Edits to a nanobody designed against a DUF721 domain-containing protein

The target was a DUF721 domain-containing protein from Bacteroidota.

Target sequence: MRRQKAVLLGDLFGEFLKSEGLEQGIKRMEVFEAWDTTVGVRITELTSEKFFKDGRLYCKISSSVARTQLFTQRLEIIKKINDIMGSKIVKEIIFK

Starting nanobody binder, numbered sequentially along the chain: EVQLVESGGGVVQPGGSLRLSCAASGFTFSKYQMSWVRQAPGKGPEWVSSISQDGGLTLYADSVKGRFTISRDNSKNTLYLQMNSLRPEDTALYYCARDPPASEYRGRGDFYDHSSQGTLVTVSS

Structure prediction before any mutation:
């Protein structure tokens, strides 16, 4: 279950085309890569699923101890992701 | 080349404090996430804490959260671990390690591409 590397592949191709999906899909990919860069290898290994829609980044974190620490620091994570992206594209992070 | 040299270990009573330092050279320190790892006698390595490139994001193992504080000073190329409320089970060889960039990580094995030799921390009465 390595869905974070294949999020674009898990989405239907036709939905991307219909919604200008190539650009939106590329932006989702860049947000997911910015997450990995921001949180580092330890947390990337613990992040089992990522989803991004309407400025909300959803992250499933398999360790409750890690999830609690990330939640407390979520504003710093948002800032770092948006610095990488060059715009304020992520508005909130939802931890599951 | 890449060098990580730690200091600050020693013998301390339960409830005491120690501050570990790790001096880095041979690479651009501010471009790497850094970690502290410990190894107790007869056990494998245990991750203790990690810190982001600019120090703004920190993470701790459950066993040390609330007692240990990781920090860094990029102007001095130095990583720190403040250890408070020490317990006998904290007795271990402590070493600092450089994390590989997430984009270069390819396996589920060792998360660290370079590490120091370690400094012994003994917590006993």
């Amino acid at each position: 279950m390595r869905r974070q590397k294949a999020v674009l592949l898990g989405d239907l191709f036709g939905e991307f085309l219909k919604s200008e999906g190539l650009e939106q899909g590329i932006k989702r990919m860049e947000v997911f890569e910015a997450w990995d860069t921001t949180v580092g290898v330890r947390i990337t290994e613990l992040t089992s699923e990522k989803f991004f829609k309407d400025g909300r980044l959803y992250c499933k974190i398999s360790s409750s101890v890690a999830r609690t620490q990330l939640f407390t620091q979520r504003l710093e994570i948002i800032k770092k992701i948006n610095d990488i992206m060059g715009s304020k594209i992520v508005k909130e992070i939802i931890f599951k | 080349e890449v060098q990580l040299v730690e200091s600050g270990g020693g013998v301390v009573q339960p409830g005491g404090s120690l501050r570990l330092s790790c001096a880095a050279s041979g690479f651009t320190f501010s471009k790497y996430q850094m970690s502290w790892v410990r190894q107790a006698p007869g056990k494998g390595p245990e991750w203790v804490s990690s810190i982001s490139q600019d120090g703004g994001l920190t993470l701790y193992a459950d066993s040390v959260k609330g007692r240990f504080t990781i920090s860094r000073d990029n102007s001095k190329n130095t990583l720190y671990l403040q250890m408070n409320s020490l317990r006998p089970e904290d007795t271990a060889l402590y070493y600092c390690a450089r994390d590989p960039p997430a984009s270069e990580y390819r396996g589920r094995g060792d998360f660290y591409d370079h590490s120091s030799q370690g400094t012994l921390v003994t917590v006993s009465s």

All structures and binding outcomes described here were predicted by computation, not measured.

1. The verdict on phenylalanine in place of Leu57, in the binder's CDR2, was essentially unchanged predicted binding. Leucine lay against target Thr38, Val39, Gln73 and Ile77, and the ring exchanged Thr38 for Leu70, suggesting room for either hydrophobic side chain. The starting design remained the parent.

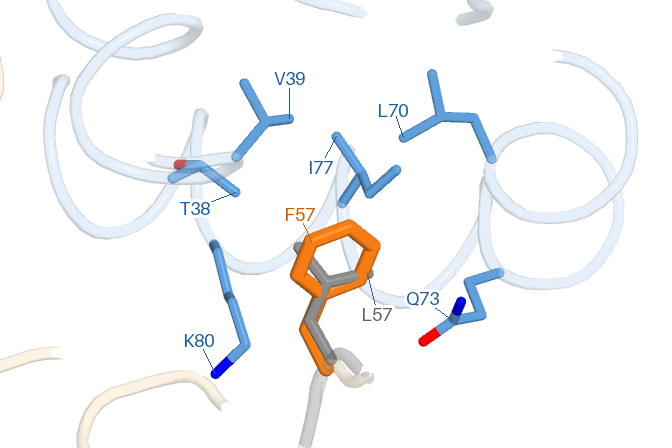
Phenylalanine (orange) in place of Leu57 (gray), with target Thr38, Val39, Leu70, Gln73, Ile77 and Lys80 in blue. Only one of the repeated predictions is pictured each time, with dashes for its possible hydrogen bonds; the description keeps to bonds found in a majority of the models.

2. Introducing aspartate in place of Leu59 in CDR2 greatly decreased predicted affinity. Leucine had contacted target Ile43, Gln69 and Leu70, whereas the variant could not be placed reliably. Burying a charge in this largely nonpolar patch was probably costly.

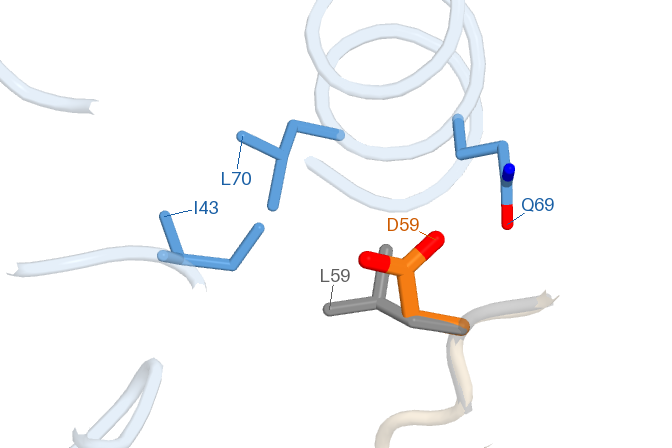
Aspartate in place of Leu59, overlaid on the parent's pose, with target Ile43, Gln69 and Leu70.

3. With arginine in place of Tyr105 in CDR3, the predicted binding outlook was neutral, and the edit was not kept. Tyrosine touched target Val41. Arginine touched Gly40 as well, and hydrogen-bonded to target Thr44 and the Asp36 and Gly40 backbones. These extra contacts brought no evident benefit.

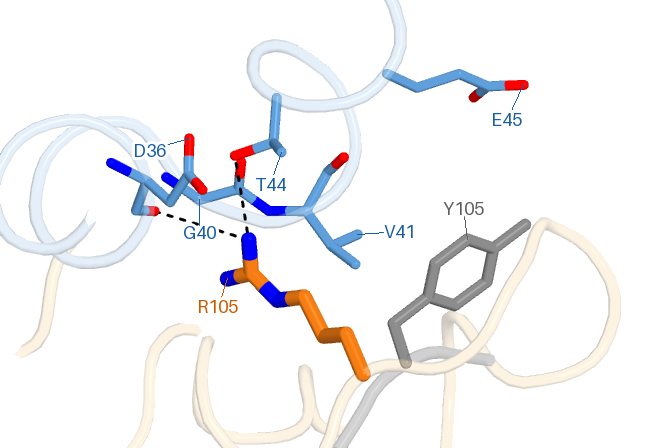
Arginine in place of Tyr105, with target Asp36, Gly40, Val41 and Thr44.

4. Introduced into the binder, tyrosine in place of Leu57 was a large setback for predicted binding. Leucine's fit against target Val39 and Ile77 gave way to an uncertain complex. Since phenylalanine was tolerated, the added hydroxyl was the likely cause, through polarity or length.

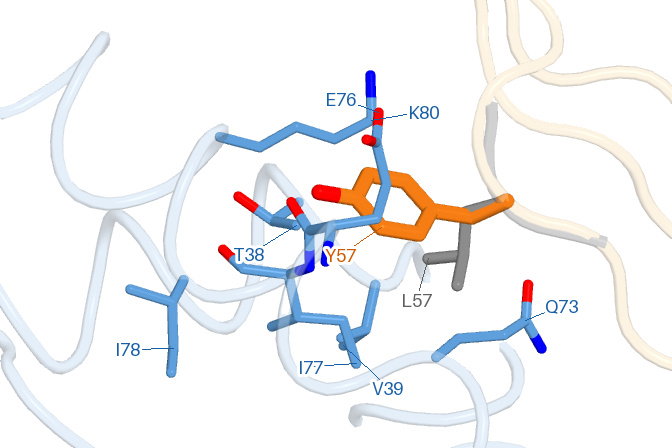
Tyrosine in place of Leu57, overlaid on the parent's pose, with target Val39, Gln73 and Ile77.

5. With glutamate in place of Gln33 in CDR1, the binder was predicted to bind far more loosely. Glutamine only grazed target Thr38 through Val41, yet the variant had no dependable binding position. Backbone carbonyls along that stretch may have disfavored a negative charge.

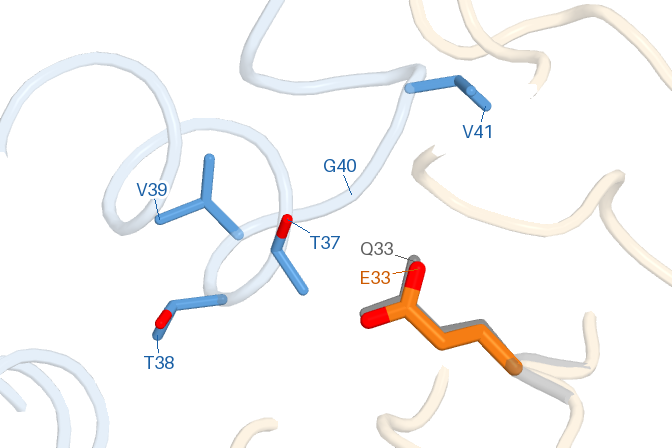
Glutamate in place of Gln33, overlaid on the parent's pose, with target Thr37 through Val41.

6. Bearing aspartate in place of Ser52 in CDR2, the binder was expected to bind much less strongly. Serine made marginal contact with target Lys80. Although aspartate might have paired with that lysine, no reliable complex emerged, and the contacts did not explain the loss.

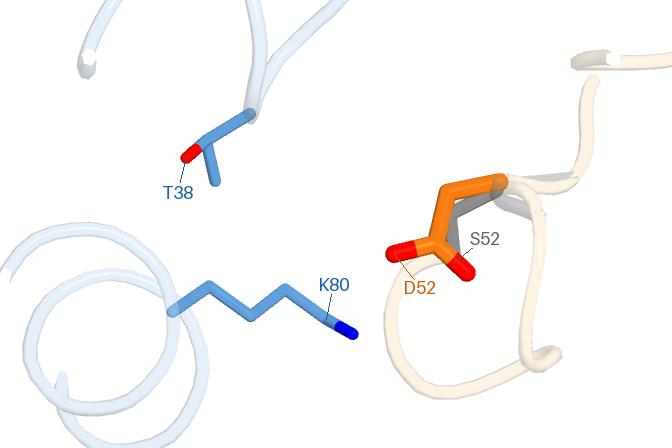
Aspartate in place of Ser52, overlaid on the parent's pose, with target Thr38 and Lys80.

7. The verdict on threonine in place of binder Leu57 was sharply reduced predicted binding. The variant's placement was uncertain. Shorter and more polar, threonine probably could not reproduce leucine's packing against target Val39 and Ile77.

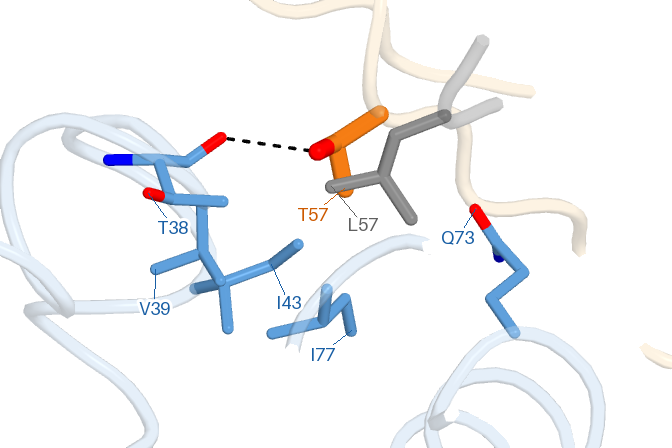
Threonine in place of Leu57, with target Thr38, Val39, Gln73 and Ile77.

8. Introducing proline in place of Asp54 in CDR2 decreased computed affinity. Aspartate formed a salt bridge with target Lys80, which proline scarcely reached. Binder Arg108 also lost its bridge to target Glu45. These losses apparently outweighed relief of the repulsion between aspartate and target Glu76.

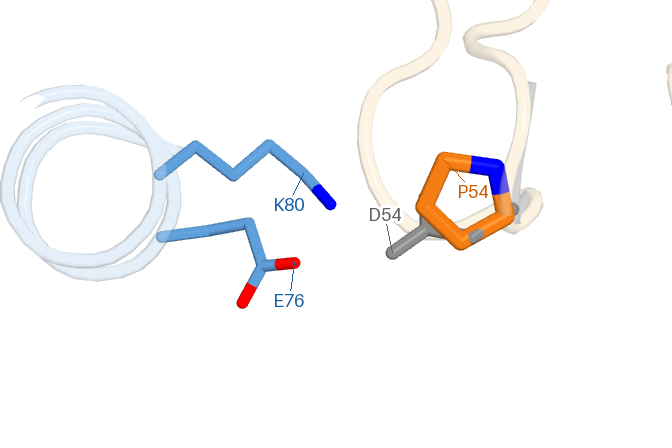
Proline in place of Asp54, with target Glu76 and Lys80.

9. For serine in place of binder Leu59, the predicted outlook was strongly negative. No well-defined arrangement replaced leucine's contacts with target Ile43, Gln69 and Leu70. Because uncharged serine suffered as aspartate had, lost hydrophobic bulk seemed a better explanation than charge alone.

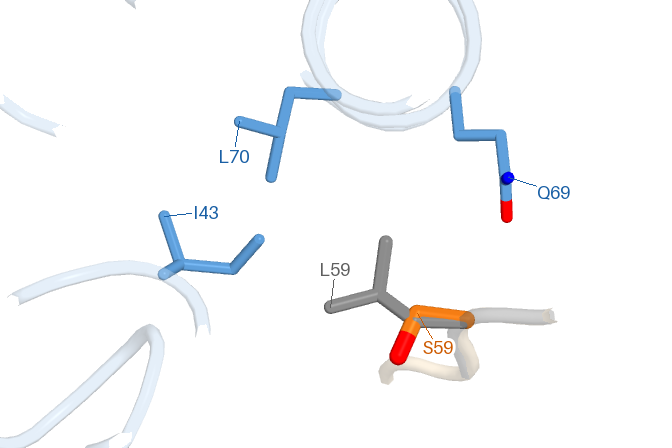
Serine in place of Leu59, overlaid on the parent's pose, with target Ile43, Gln69 and Leu70.

10. Introduced into the binder, tyrosine in place of Gln33 was an improvement for predicted binding, and this variant became the parent. Where glutamine had skimmed the surface, tyrosine rested on target Thr38, Val39 and Gly40 and hydrogen-bonded to the Thr38 and Val39 backbones. A ring carrying a hydrogen-bond donor plausibly suited this helix end. Binder Leu57 also gained contact with target Glu76 and Lys80.

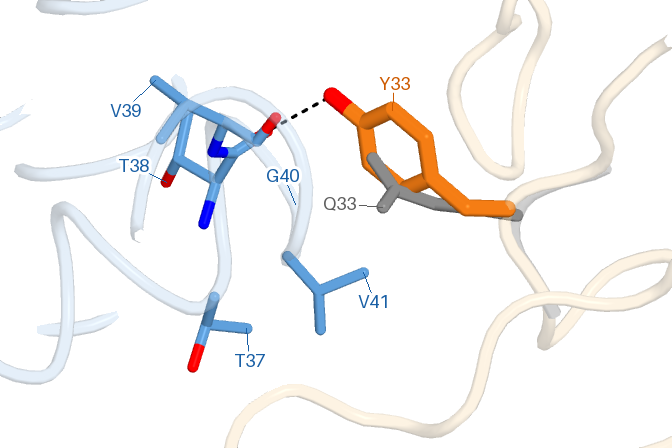
Tyrosine in place of Gln33, with target Thr37 through Val41.

11. With aspartate in place of Tyr105, the binder was predicted to bind more loosely than its new parent. There, tyrosine lay against target Val41 and Glu45 and hydrogen-bonded to the latter. Aspartate held no lasting contact, perhaps because Glu45 repelled it. Despite some new contacts elsewhere, binder Phe111 and Tyr112 lost interactions with target Arg42.

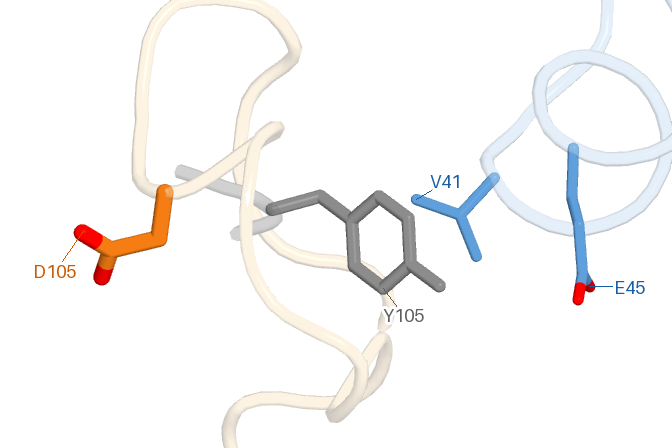
Aspartate in place of Tyr105, with target Val41 and Glu45.

12. Bearing glycine in place of Tyr33, the binder was modelled as binding far less strongly. The packing and hydrogen bonds along target Thr38 through Gly40 vanished, and binder Leu57 lost touch with target Glu76. This supported the tyrosine side chain as the source of the earlier gain.

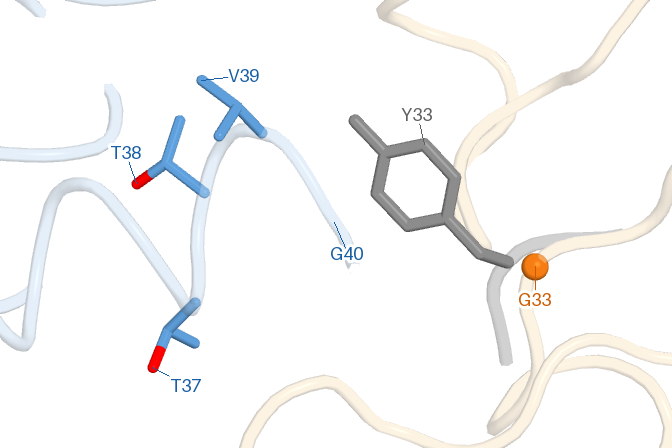
Glycine in place of Tyr33, with target Thr37 through Gly40.

13. The verdict on tyrosine in place of binder Leu57, now alongside Tyr33, was greatly reduced predicted binding. Leucine had contacted target Thr38, Gln73, Glu76, Ile77 and Lys80, but as in step 4, the variant could not be positioned with confidence. The added CDR1 contacts evidently did not compensate.

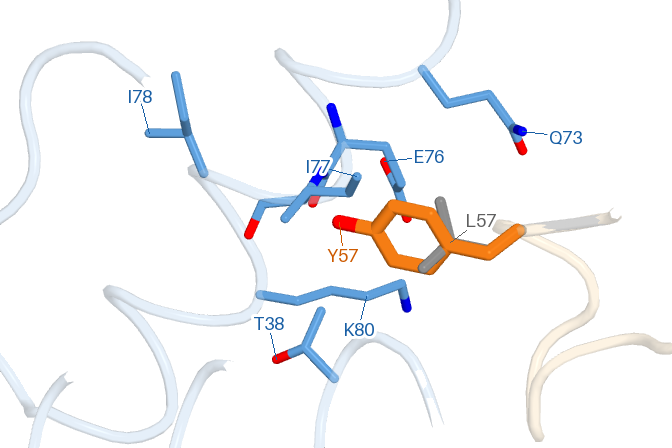
Tyrosine in place of Leu57, overlaid on the parent's pose, with target Thr38, Gln73, Glu76 and Ile77.

14. Introducing aspartate in place of Thr58 in CDR2 left predicted affinity about the same, and the parent was retained. Both residues hydrogen-bonded to target Gln73 through their backbone, which probably made the side chain less important.

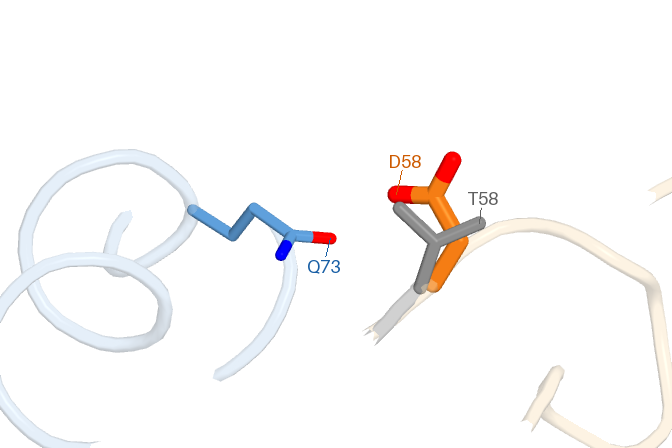
Aspartate in place of Thr58, with target Gln73.

15. For proline in place of Ala102 in CDR3, the predicted outlook was positive, and the edit was carried forward. Alanine touched target Asp36, while proline also reached Gly40, Val41 and Thr44. Its ring may have filled this surface better while stiffening the binder's loop.

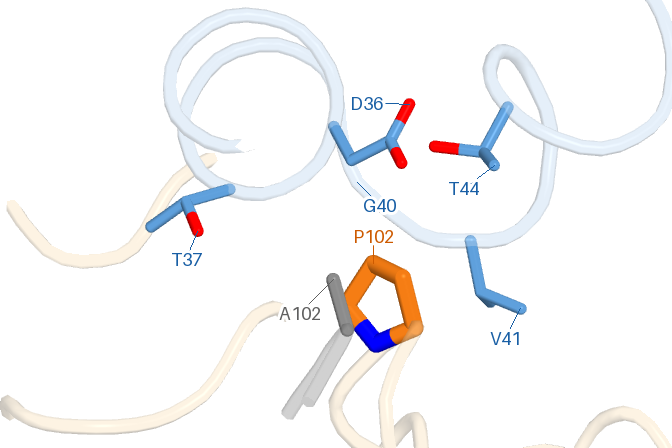
Proline in place of Ala102, with target Asp36, Gly40, Val41 and Thr44.

16. Introduced into this parent, aspartate in place of Leu57 was a severe setback for computed binding. No trustworthy arrangement was found. Aspartate presumably sacrificed leucine's nonpolar contact with target Ile77 while bringing a like charge near Glu76.

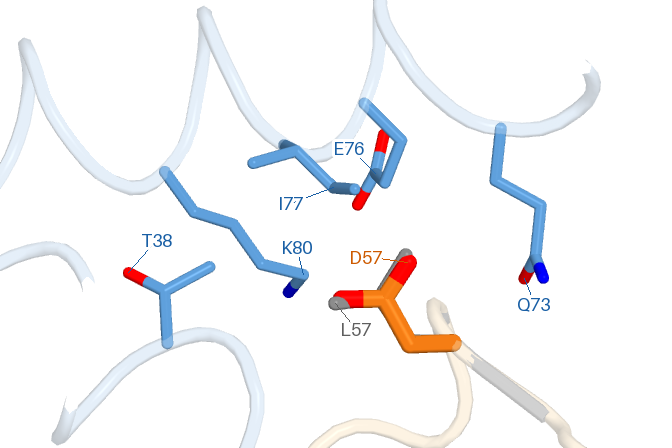
Aspartate in place of Leu57, overlaid on the parent's pose, with target Glu76, Ile77 and Lys80.

17. With lysine in place of Pro100 in CDR3, the binder was predicted to bind more tightly, and the edit was kept. Proline had rested on target Val41, which lysine only brushed, while binder Tyr105 regained a hydrogen bond to target Glu45. Lysine's own contacts did not explain the gain, which may have come from an adjustment of the loop.

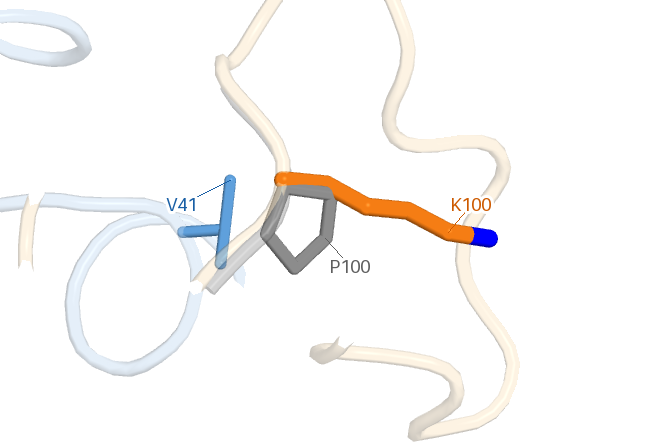
Lysine in place of Pro100, with target Val41.

The best design combined tyrosine in place of Gln33, lysine in place of Pro100 and proline in place of Ala102. It was predicted to bind far better than the starting design, and its interface was modelled with confidence.

Final sequence: EVQLVESGGGVVQPGGSLRLSCAASGFTFSKYYMSWVRQAPGKGPEWVSSISQDGGLTLYADSVKGRFTISRDNSKNTLYLQMNSLRPEDTALYYCARDKPPSEYRGRGDFYDHSSQGTLVTVSS

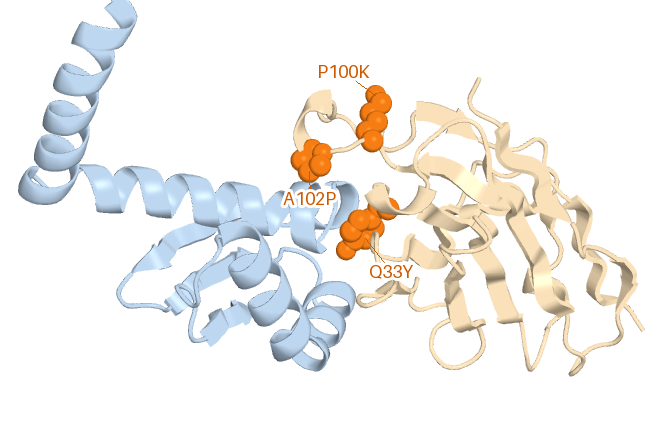
The final complex, with the target pale blue, the binder pale orange and side chains that differ from the start as orange spheres.

Overall, the predictions favored sizeable hydrophobic side chains at binder positions 57 and 59, facing the target's helices around Ile77 and Ile43. Leucine served at both and phenylalanine was tolerated at 57, whereas every more polar replacement was heavily penalized. They also favored tyrosine at binder position 33, bonding to the target backbone at Thr38 and Val39, and aspartate at 54, pairing with target Lys80.

In CDR3, the predictions favored proline at 102 against target Asp36 and Val41, and lysine at 100, possibly for indirect reasons. Binder Tyr105 and Phe111 covered target Val41 and Glu45, although arginine at 105 did about as well in the starting design. The predictions argued against glycine at binder position 33, proline at 54, and acidic residues at 33, 52, 57, 59 and 105. A new negative charge was tolerated only at 58, where the binder made contact through its backbone.